Interface mutations in a nanobody designed against ribosomal protein L7Ae

Target, ribosomal protein L7Ae from Acidaminococcaceae: MSEKDVAGALGLAQKAGKISSGDLGVKDALSGGKAKLLVIAADASPNTVKELKFLAEKASVPVISCMKRTELGLCIGKAPRAAVAVMDNGFAGLIMKKWNM

Starting nanobody: DVQLVESGGGVVQPGGSLRLSCVASGYISSSDALGWYRQAPGKEREKVAHIVSNVFTFYADSAKGRFTISRDESKNTVYLQMNSLRPEDTAAYYCRAKDTFASVSYWGQGTLVTVSS

This is the structural model for those sequences.
């Protein structure tokens, strides 16, 4: 499945300093024009999903649903995360390709 | 619900060009994947190209360098410019809109492209 490939690409992006995570970090990346892709955990709460999709739509940032919160946090070396923002077009394109869009 | 209507298919000689259009009725998010697929007789349907957020494009190997996908959000339309057409490009071409978050797809009815001498 492509989840493992996405997790690997997110890990590389984190090592390159191209990931923003945590509630404020993701929202700032979206509002500030730095986010190029938003990944929302499949088990994120409905309110979190609704809010983040709204912000991503305003920013014209594509959104995918991938991994559970624990897996999403783990692949970037963090505690569980409801969402991560990818701040680089190259990594964003790679992830979307691996997610089989 | 979204309805997709393709147009621009036809009969053309090898080396010719065609431009396919797909007009969407209903809401399409800028983050949705819009794309073109094709199915030749006796073959499985295959992706030709897609575009996300007017920035991220993908082309199948068979399309690279010859086909260009583009989107006009103001017209709710996605285009496929097909140049240097070959007989193996003969197929029904289908427009697809995919909500990448919910993994829901909408398909058009298809438009026929025939490349023959």
């Amino acid at each position: 499945m492509s989840e493992k490939d996405v997790a690997g690409a997110l890990g590389l992006a984190q090592k390159a300093g191209k990931i923003s995570s945590g509630d404020l970090g993701v929202k700032d990346a979206l509002s500030g024009g730095k986010a190029k892709l938003l990944v929302i955990a499949a088990d994120a709460s409905p309110n979190t999903v609704k809010e983040l999709k709204f912000l991503a739509e305003k920013a014209s940032v594509p959104v995918i649903s991938c991994m559970k919160r624990t897996e999403l946090g783990l692949c970037i070396g963090k505690a569980p995360r409801a969402a991560v923002a990818v701040m680089d077009n190259g990594f964003a394109g790679l992830i979307m390709k691996k997610w089989n869009m | 619900d979204v309805q997709l209507v393709e147009s621009g298919g036809g009969v053309v000689q090898p080396g010719g060009s065609l431009r396919l259009s797909c007009v969407a009725s209903g809401y399409i998010s800028s983050s949705d994947a819009l794309g073109w697929y094709r199915q030749a007789p006796g073959k499985e349907r295959e992706k030709v190209a897609h575009i996300v957020s007017n920035v991220f494009t993908f082309y199948a190997d068979s399309a690279k360098g010859r086909f260009t996908i583009s989107r006009d959000e103001s017209k709710n339309t996605v285009y496929l410019q097909m140049n240097s057409l070959r007989p193996e490009d003969t197929a029904a071409y289908y427009c697809r809109a995919k909500d990448t978050f919910a993994s829901v797809s909408y398909w058009g009815q298809g438009t026929l492209v025939t490349v023959s001498s």

The site comprised a helical face of the target bearing Lys53 and Glu57, the loop and strand from Ser60 to Ser65, and the C-terminal stretch from Asn89 to Met101. The nanobody, numbered sequentially rather than by an antibody scheme, engaged it mainly through its three CDR loops. All structures and changes in binding came from a computational model assessing predicted interfaces, and none was measured. Each candidate was made from and compared with the current lead, initially the starting nanobody.

The first candidate, with Ser29Lys and Ser31Met in CDR1, was expected to be a weaker binder. Ser29 had hydrogen-bonded to target Glu57, and Ser31 had rested against target Pro62. Lysine might have complemented the glutamate, but no reliable pose emerged to show how either longer side chain behaved.

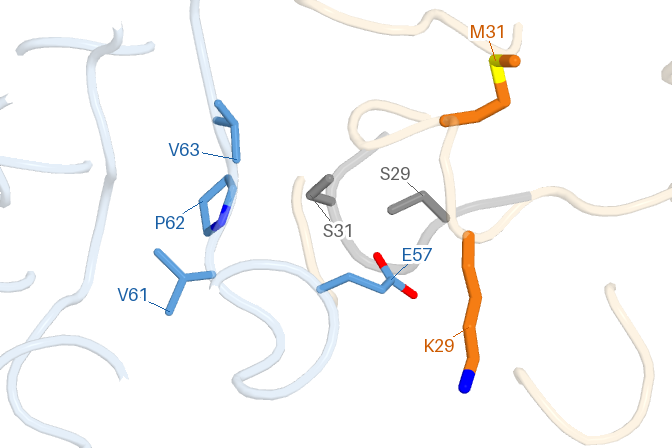
Ser29Lys and Ser31Met overlaid on the earlier pose near target Glu57 and Pro62, with old side chains gray, new ones orange and target residues blue. Each close-up shows one of several predicted models, with close polar atoms joined by dashes; only those that persist from model to model count as bonds in the text.

Combining Ser53Met in CDR2 with Thr100Lys in CDR3 gave what was expected to be a much weaker binder. The original hydroxyl-bearing residues had hydrogen-bonded to the target backbone, at Ser60 and Val63 respectively. The complex could not be modelled with confidence, perhaps because long side chains cannot reproduce such short-range bonds.

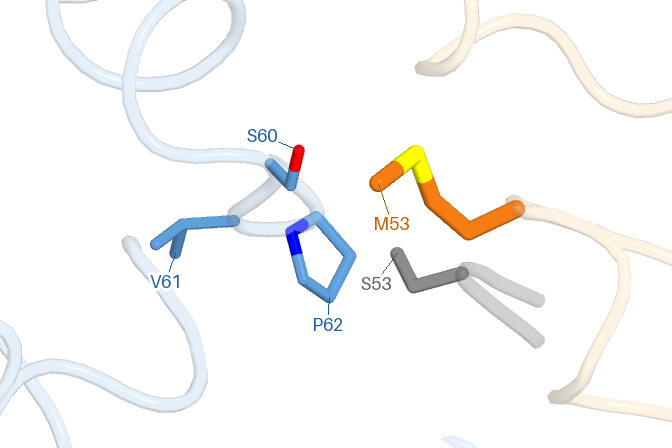
Ser53Met beside target Ser60, Val61 and Pro62.

Tyr27Leu with Ser53Tyr was expected to yield a far weaker binder. Leucine could not supply the hydrogen bond from CDR1 Tyr27 to target Glu57, and tyrosine added a bulky ring where serine had met the target backbone. Either could have contributed, as the pose was uncertain.

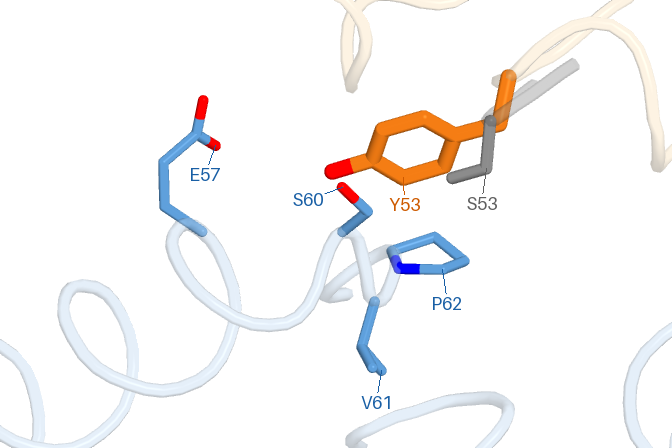
Ser53Tyr near target Glu57, Ser60 and Pro62.

The candidate carrying Tyr27Phe and Phe101Arg was expected to be a much weaker binder, and had no dependable pose. The first mutation removed the hydroxyl available to target Glu57. The second replaced a CDR3 ring lodged among target Ile40, Val49, Lys53, Val63 and Ser65, a largely nonpolar patch that probably suited a positive charge poorly.

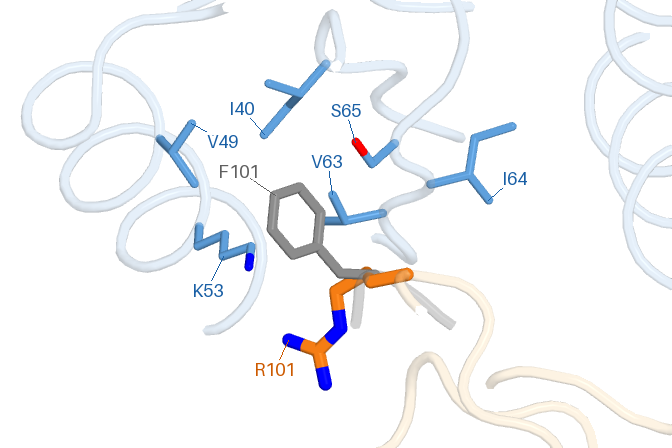
Phe101Arg among target Ile40, Val49, Lys53 and Val63.

With Ser31Thr alone, the nanobody was expected to be a stronger binder. Serine had touched target Pro62, whereas threonine also lay against Ser60 and Val61. Its extra methyl group apparently filled space along this loop while keeping the side chain compact and polar. This candidate became the current lead.

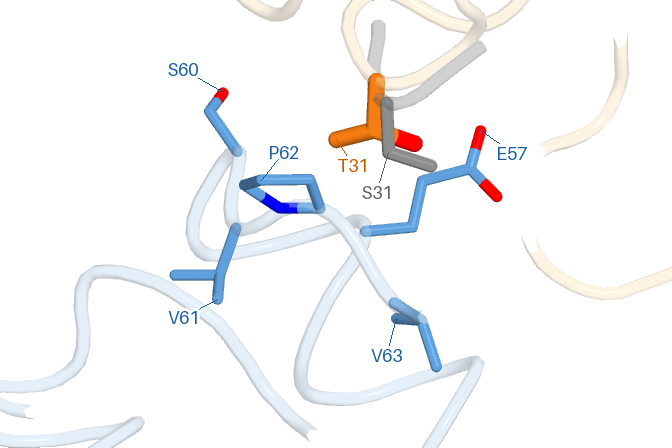
Ser31Thr beside target Ser60, Val61 and Pro62.

Phe56Asp in CDR2 was expected to give a comparable binder. Phenylalanine had covered target Pro62, Asn89, Ala92, Gly93 and Met96, while aspartate only grazed Asn89. The pose shifted, however: binder Tyr37 and Lys47 hydrogen-bonded to the backbone of target Asn100, and binder Val55 reached Pro62, although some contacts with target Met101 were lost. The new contacts may have offset the missing ring. The mutation was not retained.

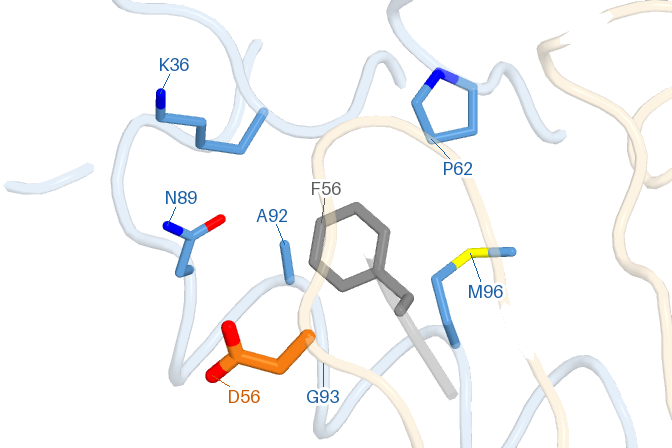
Phe56Asp near target Pro62, Asn89, Ala92 and Met96.

Val52Glu and Phe56Pro together were expected to make a far weaker binder. No credible pose was obtained. Glutamate brought a charge to where Val52 had made nonpolar contact with target Pro62, and proline both removed the aromatic ring and restricted the CDR2 backbone, so either was a plausible cause.

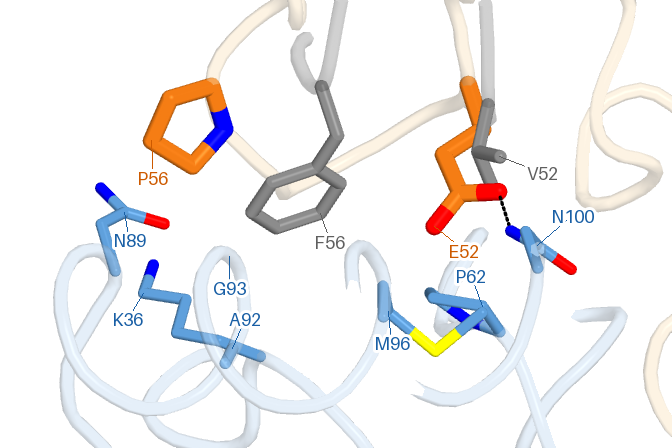
Val52Glu and Phe56Pro near target Pro62, Asn89 and Met96.

The pairing of Ser30Asp in CDR1 with Phe58Pro in CDR2 was expected to be a much weaker binder. Aspartate turned a marginal contact with target Ser60 into a hydrogen bond. Proline, however, made no consistent contact where Phe58 had lain against target Gly93 and Lys97. Lost packing or a distorted backbone may have outweighed the new bond.

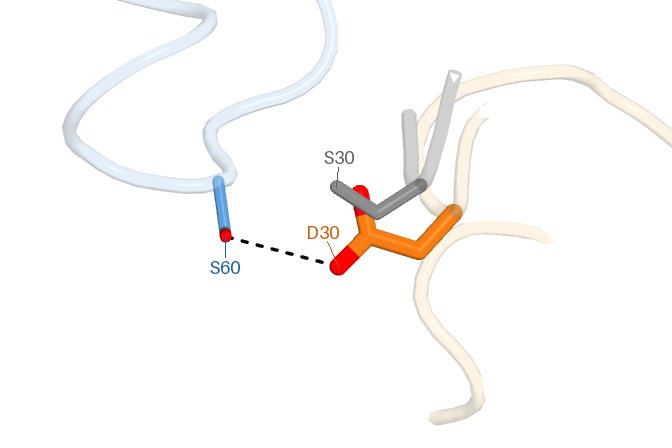
Ser30Asp beside target Ser60.

A CDR2 candidate bearing His50Val and Val52Leu was expected to be a far weaker binder. His50 had both packed against target Met101 and hydrogen-bonded to its backbone, a bond that a valine side chain cannot form. Leucine added bulk at the contact with target Pro62. Their actual effects were unresolved, because the placement was unreliable.

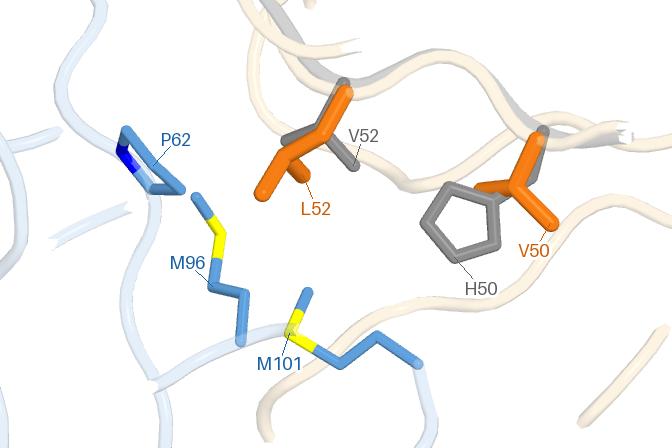
His50Val and Val52Leu overlaid on the earlier pose near target Pro62, Met96 and Met101.

Ser29Tyr plus Ser53Asp was expected to produce a much weaker binder. Tyrosine leaned on target Glu57 without the hydrogen bond serine had made. Binder Ser53 had only brushed target Ser60 and Pro62 in the current lead, and aspartate merely brushed Ser60. Binder Lys47 also lost its hydrogen bond to target Met101, and binder Thr100 its packing there, suggesting that the disturbance spread across the interface.

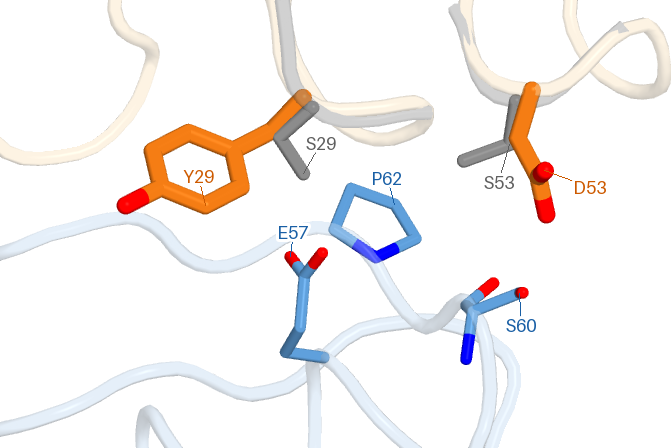
Ser29Tyr and Ser53Asp near target Glu57, Ser60 and Pro62.

Lys98Arg and Ala102Tyr, both in CDR3, were expected to make a stronger binder. Arginine kept the positive charge and a faint contact with target Asn100, and also approached Met101. Tyrosine packed against target Lys53, where alanine had made no lasting contact. An aromatic ring can lie well along a lysine's hydrocarbon chain, though the two contributions were not separated. Both mutations entered the current lead.

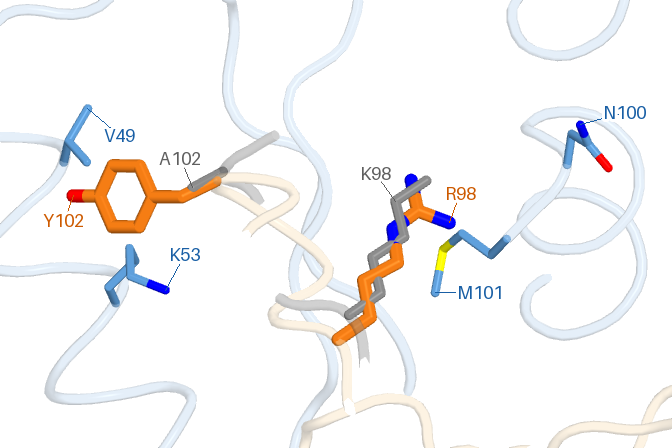
Lys98Arg and Ala102Tyr near target Lys53, Asn100 and Met101.

The candidate with Ser29Asp and Ser30Phe was expected to be a weaker binder. Aspartate replaced the hydrogen bond to target Glu57 with a nearby, probably repulsive, negative charge. Phenylalanine packed against target Ser60, which serine had scarcely reached, but binder Val52 lost contact with target Met96.

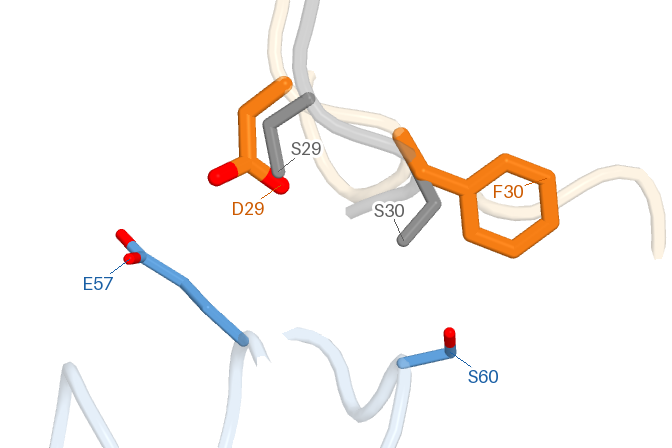
Ser29Asp and Ser30Phe beside target Glu57 and Ser60.

Phe56Leu combined with Ser103Arg was expected to be a stronger binder. Leucine kept the contacts with target Asn89 and Ala92 but gave up Gly93 and Met96. In CDR3, arginine lay against target Trp99, a favorable type of partner for its flat, charged group, whereas serine had made no stable contact. Binder His50 exchanged packing on target Met101 for a hydrogen bond to Asn100. Binder Thr100 gained a backbone hydrogen bond to Trp99 and packing on Met96, which binder Val52 and Phe58 no longer touched. Neither mutation could be credited alone, and both were carried into the current lead.

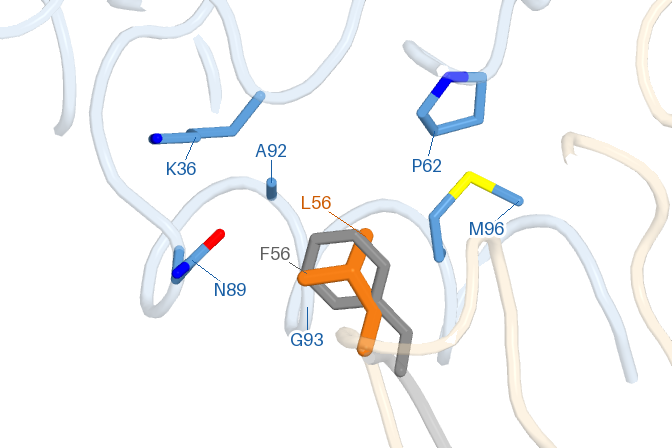
Phe56Leu near target Asn89, Ala92, Gly93 and Met96.

Ala33Thr in CDR1, together with Val52Leu, was expected to give a much weaker binder. Threonine hydrogen-bonded to and packed against target Asn100, which alanine had only skimmed, and leucine reached Met96 as well as Pro62. Binder Ser30 also gained a hydrogen bond to target Ser60. Against this, binder His50 lost its bond to Asn100, Lys47 its packing on Met101, and Leu56 its contact with Ala92.

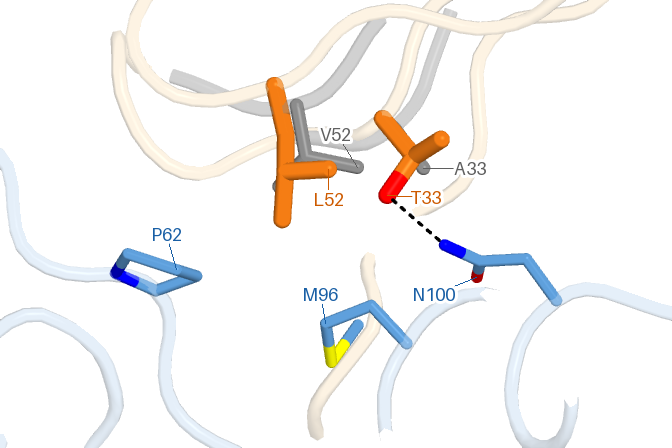
Ala33Thr and Val52Leu near target Pro62, Met96 and Asn100.

Ala33Thr by itself was expected to make a weaker binder. Threonine again engaged target Asn100, with the same losses at binder His50 and Lys47, despite new contacts from binder Tyr37 and Val52. The larger side chain seemed to rearrange the target's C-terminus unfavorably. The milder outcome implied that Val52Leu had added a penalty of its own.

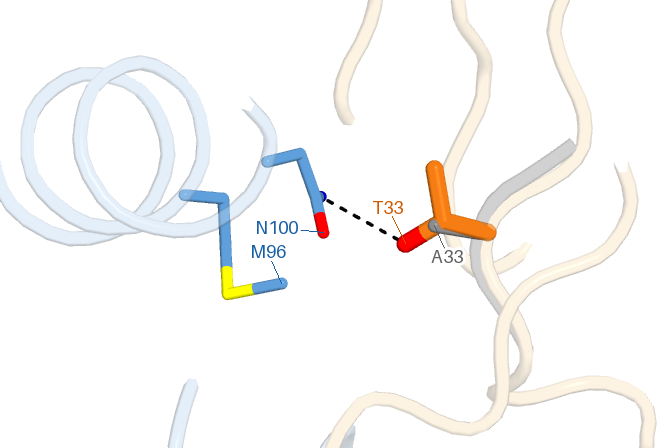
Ala33Thr beside target Met96 and Asn100.

With Ala33Thr and Val55Gly, the nanobody was expected to be a far weaker binder. Threonine still hydrogen-bonded to target Asn100, and binder Lys47 again lost its packing on Met101. Val55 in CDR2 had been only marginally in contact with target Asn89, and glycine made no persistent contact. Binder Asn54 reached target Lys36 and Pro62, while binder Thr31 lost Ser60 and Pro62. Glycine may therefore have deepened the penalty by changing the loop's shape.

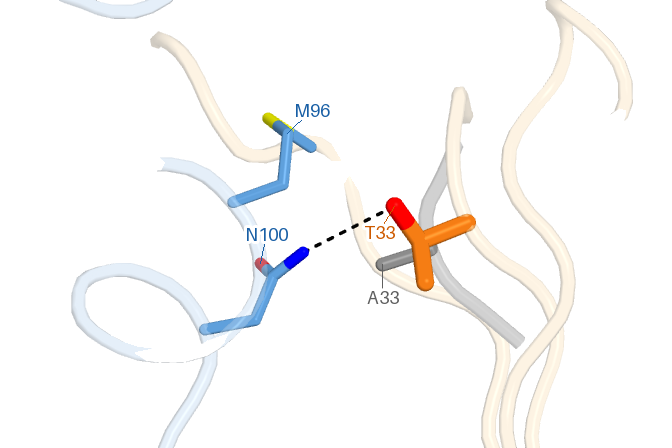
Ala33Thr, from the candidate also carrying Val55Gly, beside target Met96 and Asn100.

The best design carried Ser31Thr, Phe56Leu, Lys98Arg, Ala102Tyr and Ser103Arg. It was expected to be a much stronger binder than the starting nanobody, although its interface was predicted with only moderate confidence.

Final nanobody: DVQLVESGGGVVQPGGSLRLSCVASGYISSTDALGWYRQAPGKEREKVAHIVSNVLTFYADSAKGRFTISRDESKNTVYLQMNSLRPEDTAAYYCRARDTFYRVSYWGQGTLVTVSS

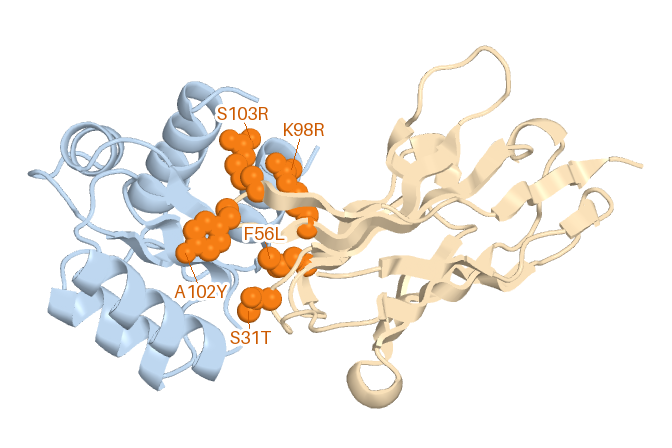
The final complex, with the target pale blue, the binder pale orange and side chains that differ from the start as orange spheres.

Overall, the predictions favored an aromatic anchor, binder Phe101, in the patch around target Ile40, Val49 and Val63, with neighboring Thr100 bonding to the target backbone. They favored neutral hydrogen-bond donors at binder positions 27 and 29, facing target Glu57, and compact Thr31, Val52 and Ser53 along the target's Ser60 to Pro62 loop. Binder Leu56 and Phe58 supplied nonpolar cover for the target helix from Asn89 to Lys97, though position 56 needed no ring. The target's C-terminus was held by the hydrogen-bonding side chains of binder Tyr37, Lys47, His50 and Arg98, with Arg103 against Trp99. Tyr102 was retained, but its contact with target Lys53 was not evident in the final model.

The predictions disfavored threonine in place of binder Ala33. On the less direct evidence of paired mutations, they also argued against negative charge beside target Glu57, larger residues at binder positions 52 and 53, charge at 100 or 101, and proline or glycine in CDR2. A new hydrogen bond was not favored when it came at the cost of established contacts.